User: The target is a bacterial MORN repeat protein: MSTNELKFCSGNYHDGSKKFTGTYIDGIQNGKHYNRRVGVWKFWYINGKMKFEGLYKYGKLVSKKCWNSDGEVINCDLLDITRSDEEIIFKDES

The starting binder is a nanobody, numbered sequentially along its chain: EVQLQASGGGLVQAGGSLRLSCAASGSLSDDPIMAWYRQSPGKERELVAKSLGEVTVYADSVKGRFTISNDAAKNTVDLQMNSLKPEDTAVYYCNAEFRVDRGYSVKIQDVWGQGTQVTVSS

Advisor: All structures and binding outcomes here are computed predictions, not measurements.

User: The binder's E97, in CDR3, rests against target F8. Would E97R strengthen the grip?

Advisor: Yes, it is predicted to. R97 keeps the F8 contact, reaches target S94 and hydrogen bonds to the backbone of target E93. Its longer, positive side chain probably suits the target's acidic tail. This becomes the parent sequence, the best so far and the base for further changes.

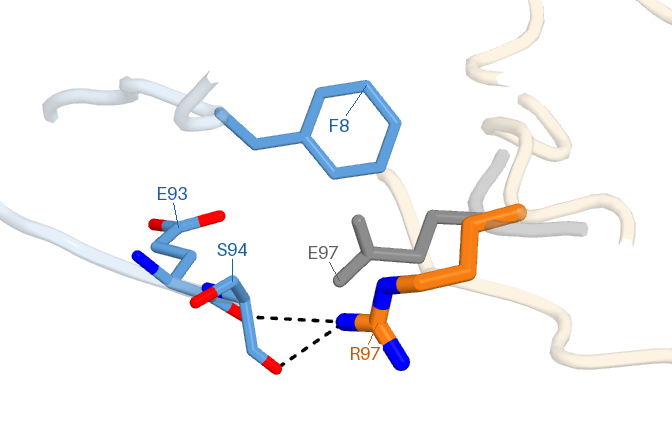
E97R beside target F8, E93 and S94, with the old side chain gray, the new one orange and target residues blue. Only one of the repeated predictions is pictured each time, with dashes for its possible hydrogen bonds; some don't hold up in repeat predictions, and the text doesn't count them.

User: V55, in CDR2, touches target L6, V38 and Y58, while R97 meets target F8, E93 and S94. Should I expect V55R with R97F to leave binding intact?

Advisor: No, expect it to be far worse. The candidate has no reliable modelled placement on the target. Putting charge into a hydrophobic patch or removing the arginine could each be responsible. The parent sequence stays.

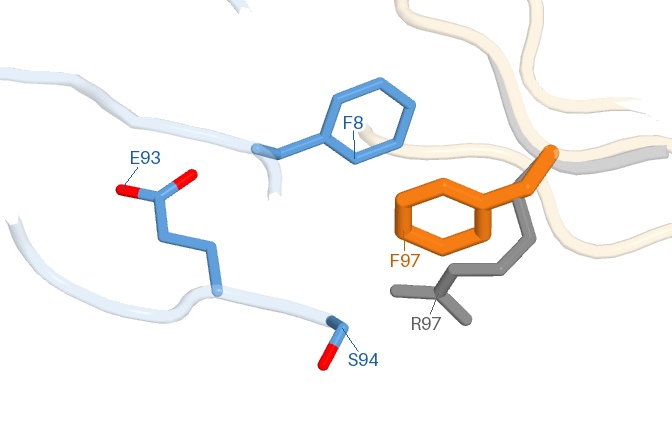
R97F near target F8, E93 and S94, with the candidate overlaid on the earlier pose.

User: D31, in CDR1, lies against target G39 and V40 and hydrogen bonds to the V40 backbone. Does D31N strengthen or weaken the complex?

Advisor: It weakens the modelled complex and is not kept. N31 retains those contacts and adds a hydrogen bond to target T23, so the contacts do not explain the decline.

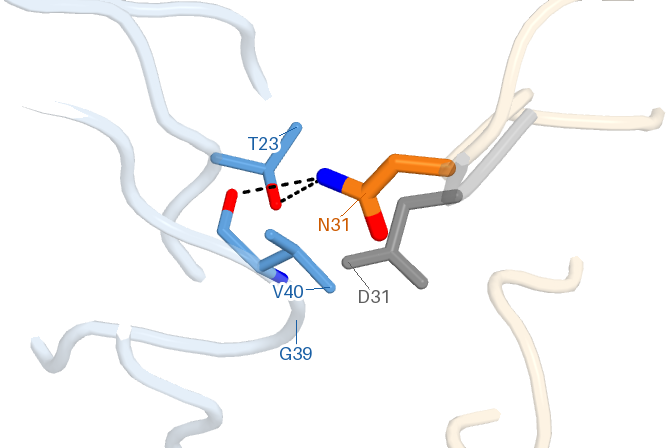
D31N with target T23, G39 and V40.

User: R99, in CDR3, covers target F8, T21 and G22 and hydrogen bonds to the backbone at C9 and G22. Briefly, what is the expected effect of R99S?

Advisor: It is expected to diminish binding greatly. S99 only grazes target F8, and small gains elsewhere do not compensate. Serine is probably too short to cover these strands. The parent sequence keeps R99.

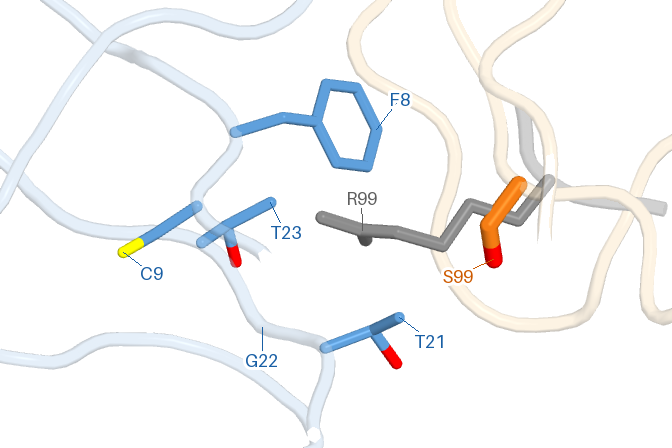
R99S with target F8, C9, T21, G22 and T23.

User: What's the binding outcome of D31Y with F98K? D31 sits against target G39 and V40, and F98, in CDR3, just brushes target F8.

Advisor: A large predicted reduction, with no trustworthy bound arrangement. Tyrosine may crowd the target backbone, or lysine may unsettle the base of CDR3, but the effects cannot be separated. Neither change is kept.

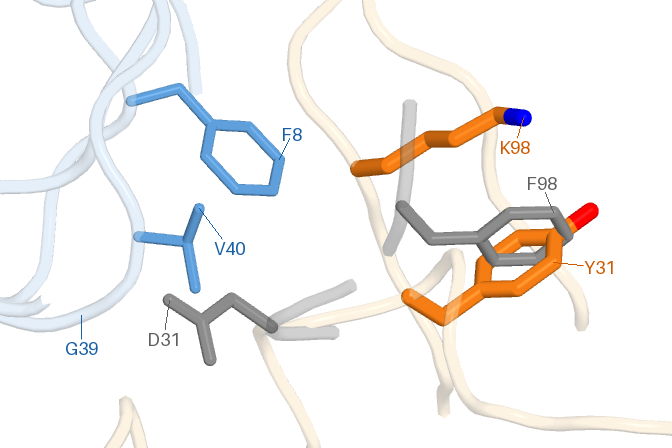
D31Y and F98K near target F8, G39 and V40, with the candidate overlaid on the earlier pose.

User: R99 spans target F8, C9, T21 and G22, and V106, also in CDR3, touches target K18 and T21. Do R99F and V106P together reduce affinity?

Advisor: No, they raise the predicted affinity. F99 gives up the arginine's hydrogen bonds but lies across target F8, S10 and T21, while P106 adds target S10 to the valine's contacts. Binder D101 switches its salt bridge from target K18 to K42, and Y104 gains a hydrogen bond to target D15. The aromatic ring may cover the strands well while proline stiffens the loop, though neither can be credited alone. This is the new parent sequence.

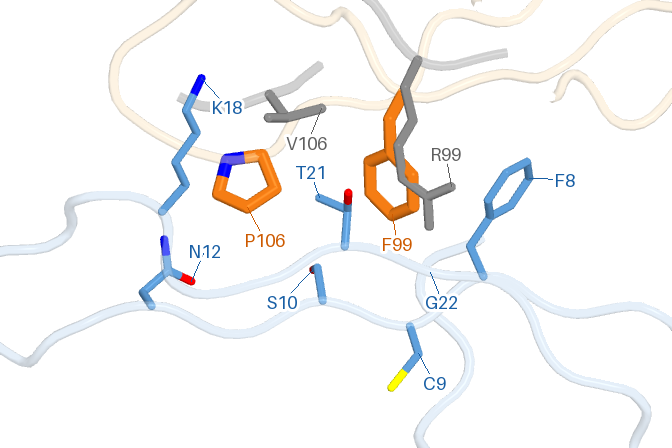
R99F and V106P with target F8, S10, K18 and T21.

User: S51, in CDR2, hardly reaches target L6, and F98 hardly reaches target F8. Would S51K with F98I strengthen the grip?

Advisor: No, the predicted grip is far weaker, and the binder finds no convincing position. Since both original residues make so little contact, they may matter for supporting the loops. The parent sequence stands.

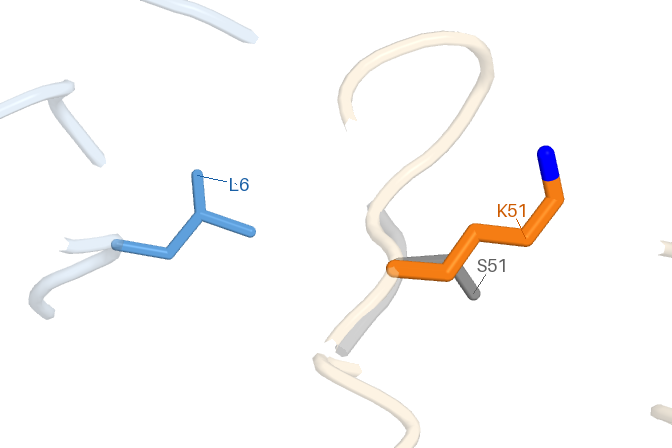
S51K beside target L6.

User: V55 touches target L6, V38 and Y58. Y104, in CDR3, lies along target D15, G16 and S17, hydrogen bonding to D15 and the K18 backbone. Should I expect V55T with Y104F to alter binding?

Advisor: Yes, predicted binding is much worse, and the binder shifts. T55 has no lasting target contact, and F104 retains only a contact with target D15. Losing the tyrosine hydroxyl and making position 55 polar may both loosen the hold. Both changes are dropped.

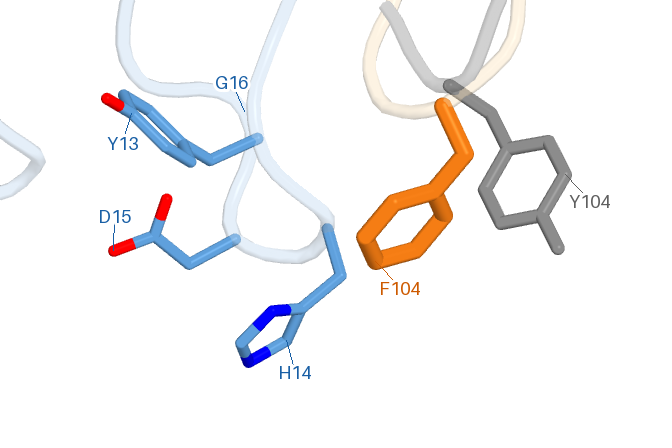
Y104F near target Y13, H14, D15 and G16, with the old binder overlaid on the new pose.

User: D31 meets target G39 and V40, while S105, in CDR3, skims target N12, G16 and K18. Does D31G with S105D strengthen or weaken the complex?

Advisor: It greatly weakens the predicted complex. D105 hydrogen bonds to target N12, but G31 loses the hold on G39 and V40. The D101 salt bridge to target K42 and a Y104 hydrogen bond to target D15 also disappear. These losses probably outweigh the gain, and the parent sequence stays.

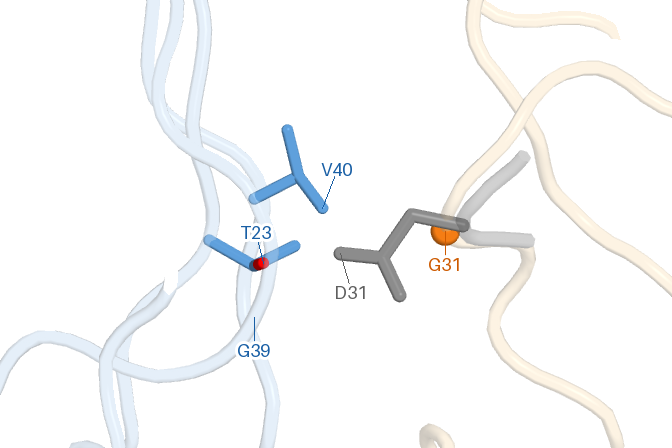
D31G with target T23, G39 and V40.

User: S51 and S105 make only glancing contacts, the first with target L6 and the second with target N12, G16 and K18. What is the expected effect of S51T with S105P?

Advisor: They are expected to diminish binding sharply. T51 still only grazes target L6, and P105 has no persistent contact. Binder L52 and V55 lose L6, while R102 gains a hydrogen bond to target T21 but approaches the like-charged K42. A proline beside P106 may distort CDR3, though S51T could contribute. Neither is kept.

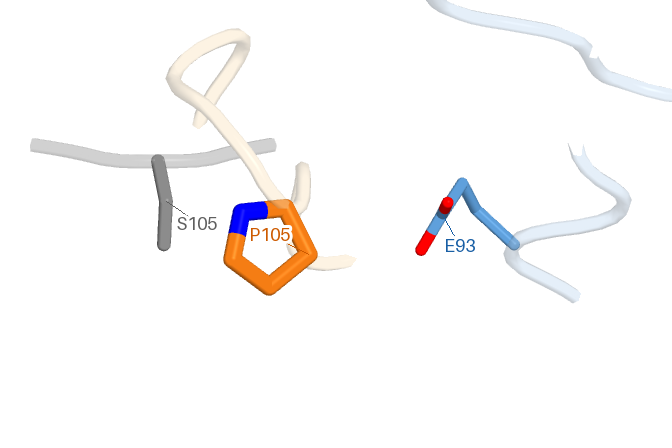
S105P with target E93, the old binder overlaid on the new pose.

User: What's the binding outcome of D31N with R102Q? D31 still holds target G39 and V40, and R102, in CDR3, only brushes target K18.

Advisor: A predicted improvement, making this the parent sequence. N31 keeps its contacts and adds the hydrogen bond to target T23. Q102 remains marginal, and binder E54 loses a salt bridge to target K57. Removing positive charge near the target's lysines may help. D31N alone was unfavorable in an earlier parent sequence, but that lacked F99 and P106, so the credit remains uncertain.

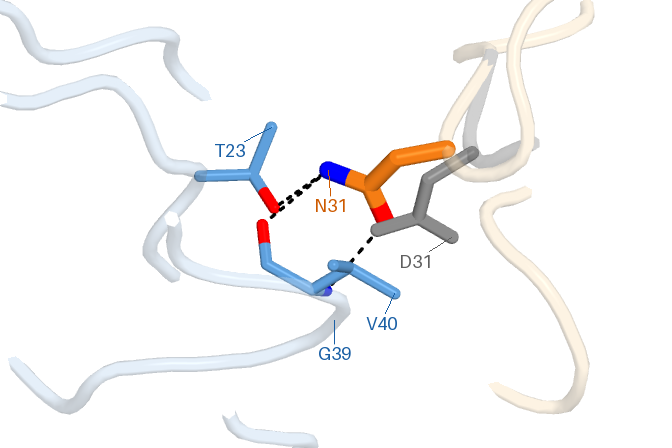
D31N near target T23, G39 and V40.

User: I108, in CDR3, nestles against target F8 and E93. Does I108V reduce affinity?

Advisor: Yes, it reduces the predicted affinity. V108 keeps target F8 but loses E93, and binder F99 trades target C9 for G22. Isoleucine's extra carbon probably helps fill this space, so I108 stays.

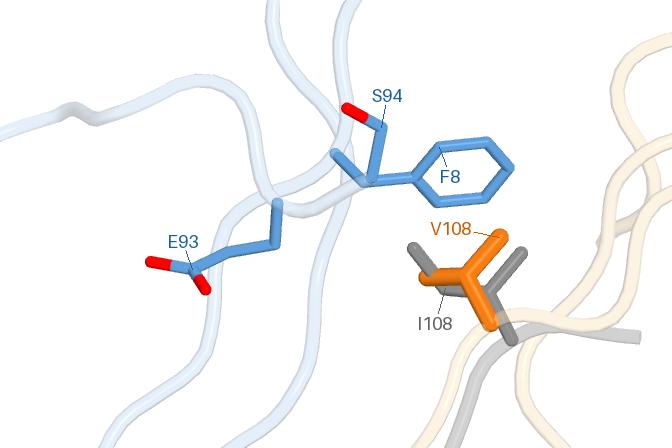
I108V with target F8, E93 and S94.

User: V57, in CDR2, touches target N4 and L6. Would V57I strengthen the grip?

Advisor: No, predicted binding stays roughly where it was. I57 keeps target L6 and exchanges N4 for E5, while binder V55 picks up target I25. This edge seems to accommodate either side chain. The parent sequence keeps valine.

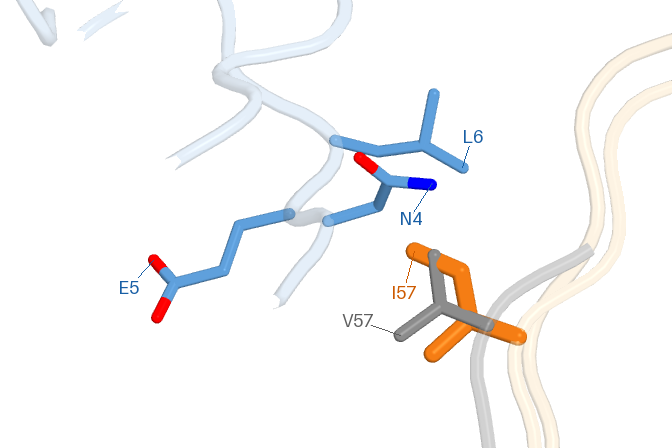
V57I with target N4, E5 and L6.

User: S51 grazes target L6, and F99 covers target F8, C9, S10 and T21. Should I expect S51N with F99M to leave binding intact?

Advisor: No, expect a large decline. N51 adds no real contact, and M99 keeps only target F8 and T21. Binder N31 loses its hydrogen bond to target T23, and new salt bridges elsewhere do not compensate. Methionine may cover the strands less well than a flat ring, but S51N could share the blame. The candidate is set aside.

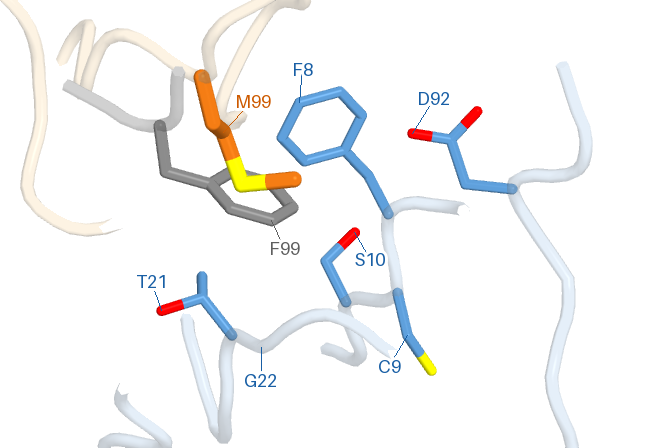
F99M with target F8, C9, S10, T21 and G22.

User: R97 now lies against target F8 and S94. Does R97W strengthen or weaken the complex?

Advisor: It weakens the modelled complex severely, leaving no dependable placement. Glutamate and arginine both allow a complex, while both candidates with an aromatic residue here lose it, suggesting that this spot needs a flexible, polar side chain. R97 stays.

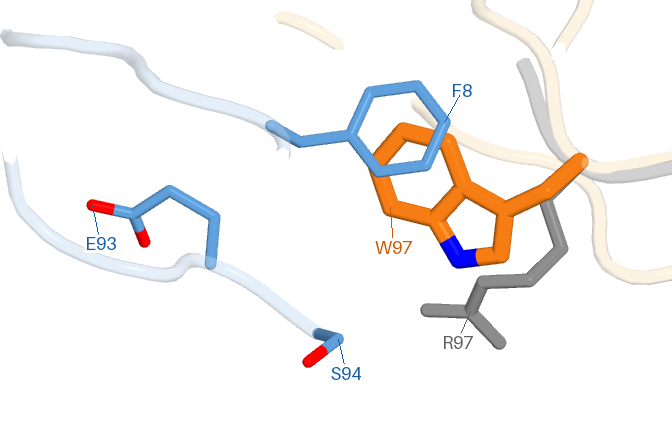
R97W near target F8, E93 and S94, with the candidate overlaid on the earlier pose.

User: L28, in CDR1, has no consistent target contact, and I108 touches target F8 and E93. What is the expected effect of L28I with I108S?

Advisor: They are expected to diminish binding greatly, with no credible bound position. Losing hydrophobic bulk beside target F8 would fit the I108V result, although L28I may also disturb CDR1. Neither is kept.

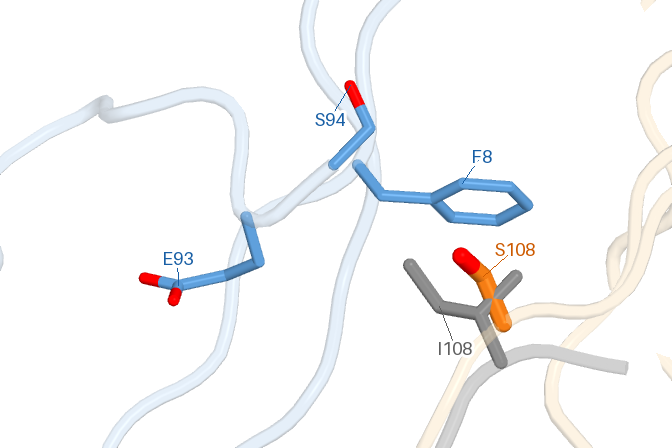
I108S with target F8, E93 and S94.

User: Which design is best overall?

Advisor: The one carrying D31N, E97R, R99F, R102Q and V106P. It is predicted to bind far better than the start, with moderate confidence in its interface.

Its sequence is: EVQLQASGGGLVQAGGSLRLSCAASGSLSDNPIMAWYRQSPGKERELVAKSLGEVTVYADSVKGRFTISNDAAKNTVDLQMNSLKPEDTAVYYCNARFFVDQGYSPKIQDVWGQGTQVTVSS

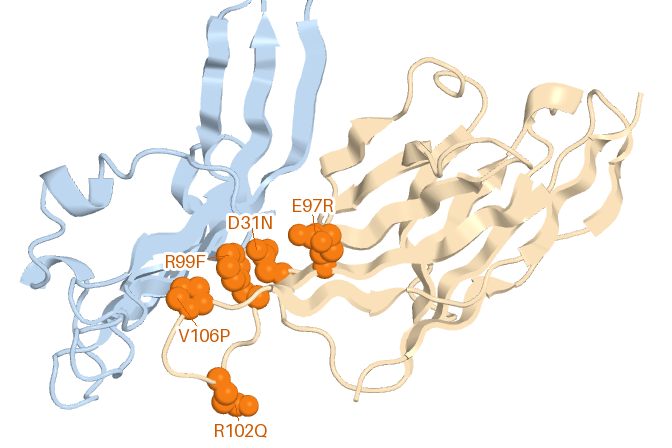
The whole final complex, with the target pale blue, the binder pale orange and side chains that differ from the start as orange spheres.

User: What does this target want from a binder?

Advisor: The predictions favor close coverage of target F8 and the neighboring strands. That means a large side chain at binder position 99, best as phenylalanine paired with P106, isoleucine at 108, and arginine at 97 toward the acidic tail. Hydrophobic I33, L52, V55 and V57 surround target L6, with isoleucine also tolerated at 57.

Polar contacts secure the edges. Binder Y104 hydrogen bonds to target D15 and the K18 backbone, while D30 and D101 pair with target K42. Position 31 appears to need a small hydrogen-bonding side chain for the target V40 backbone, with asparagine favored only alongside Q102 in the later design.

The predictions argue against shrinking binder positions 99 or 108 and against aromatic rings at 97. They also caution against polar residues at 55, removing the Y104 hydroxyl, and replacing S51, F98 or S105 despite their faint contacts, although that evidence comes only from paired changes.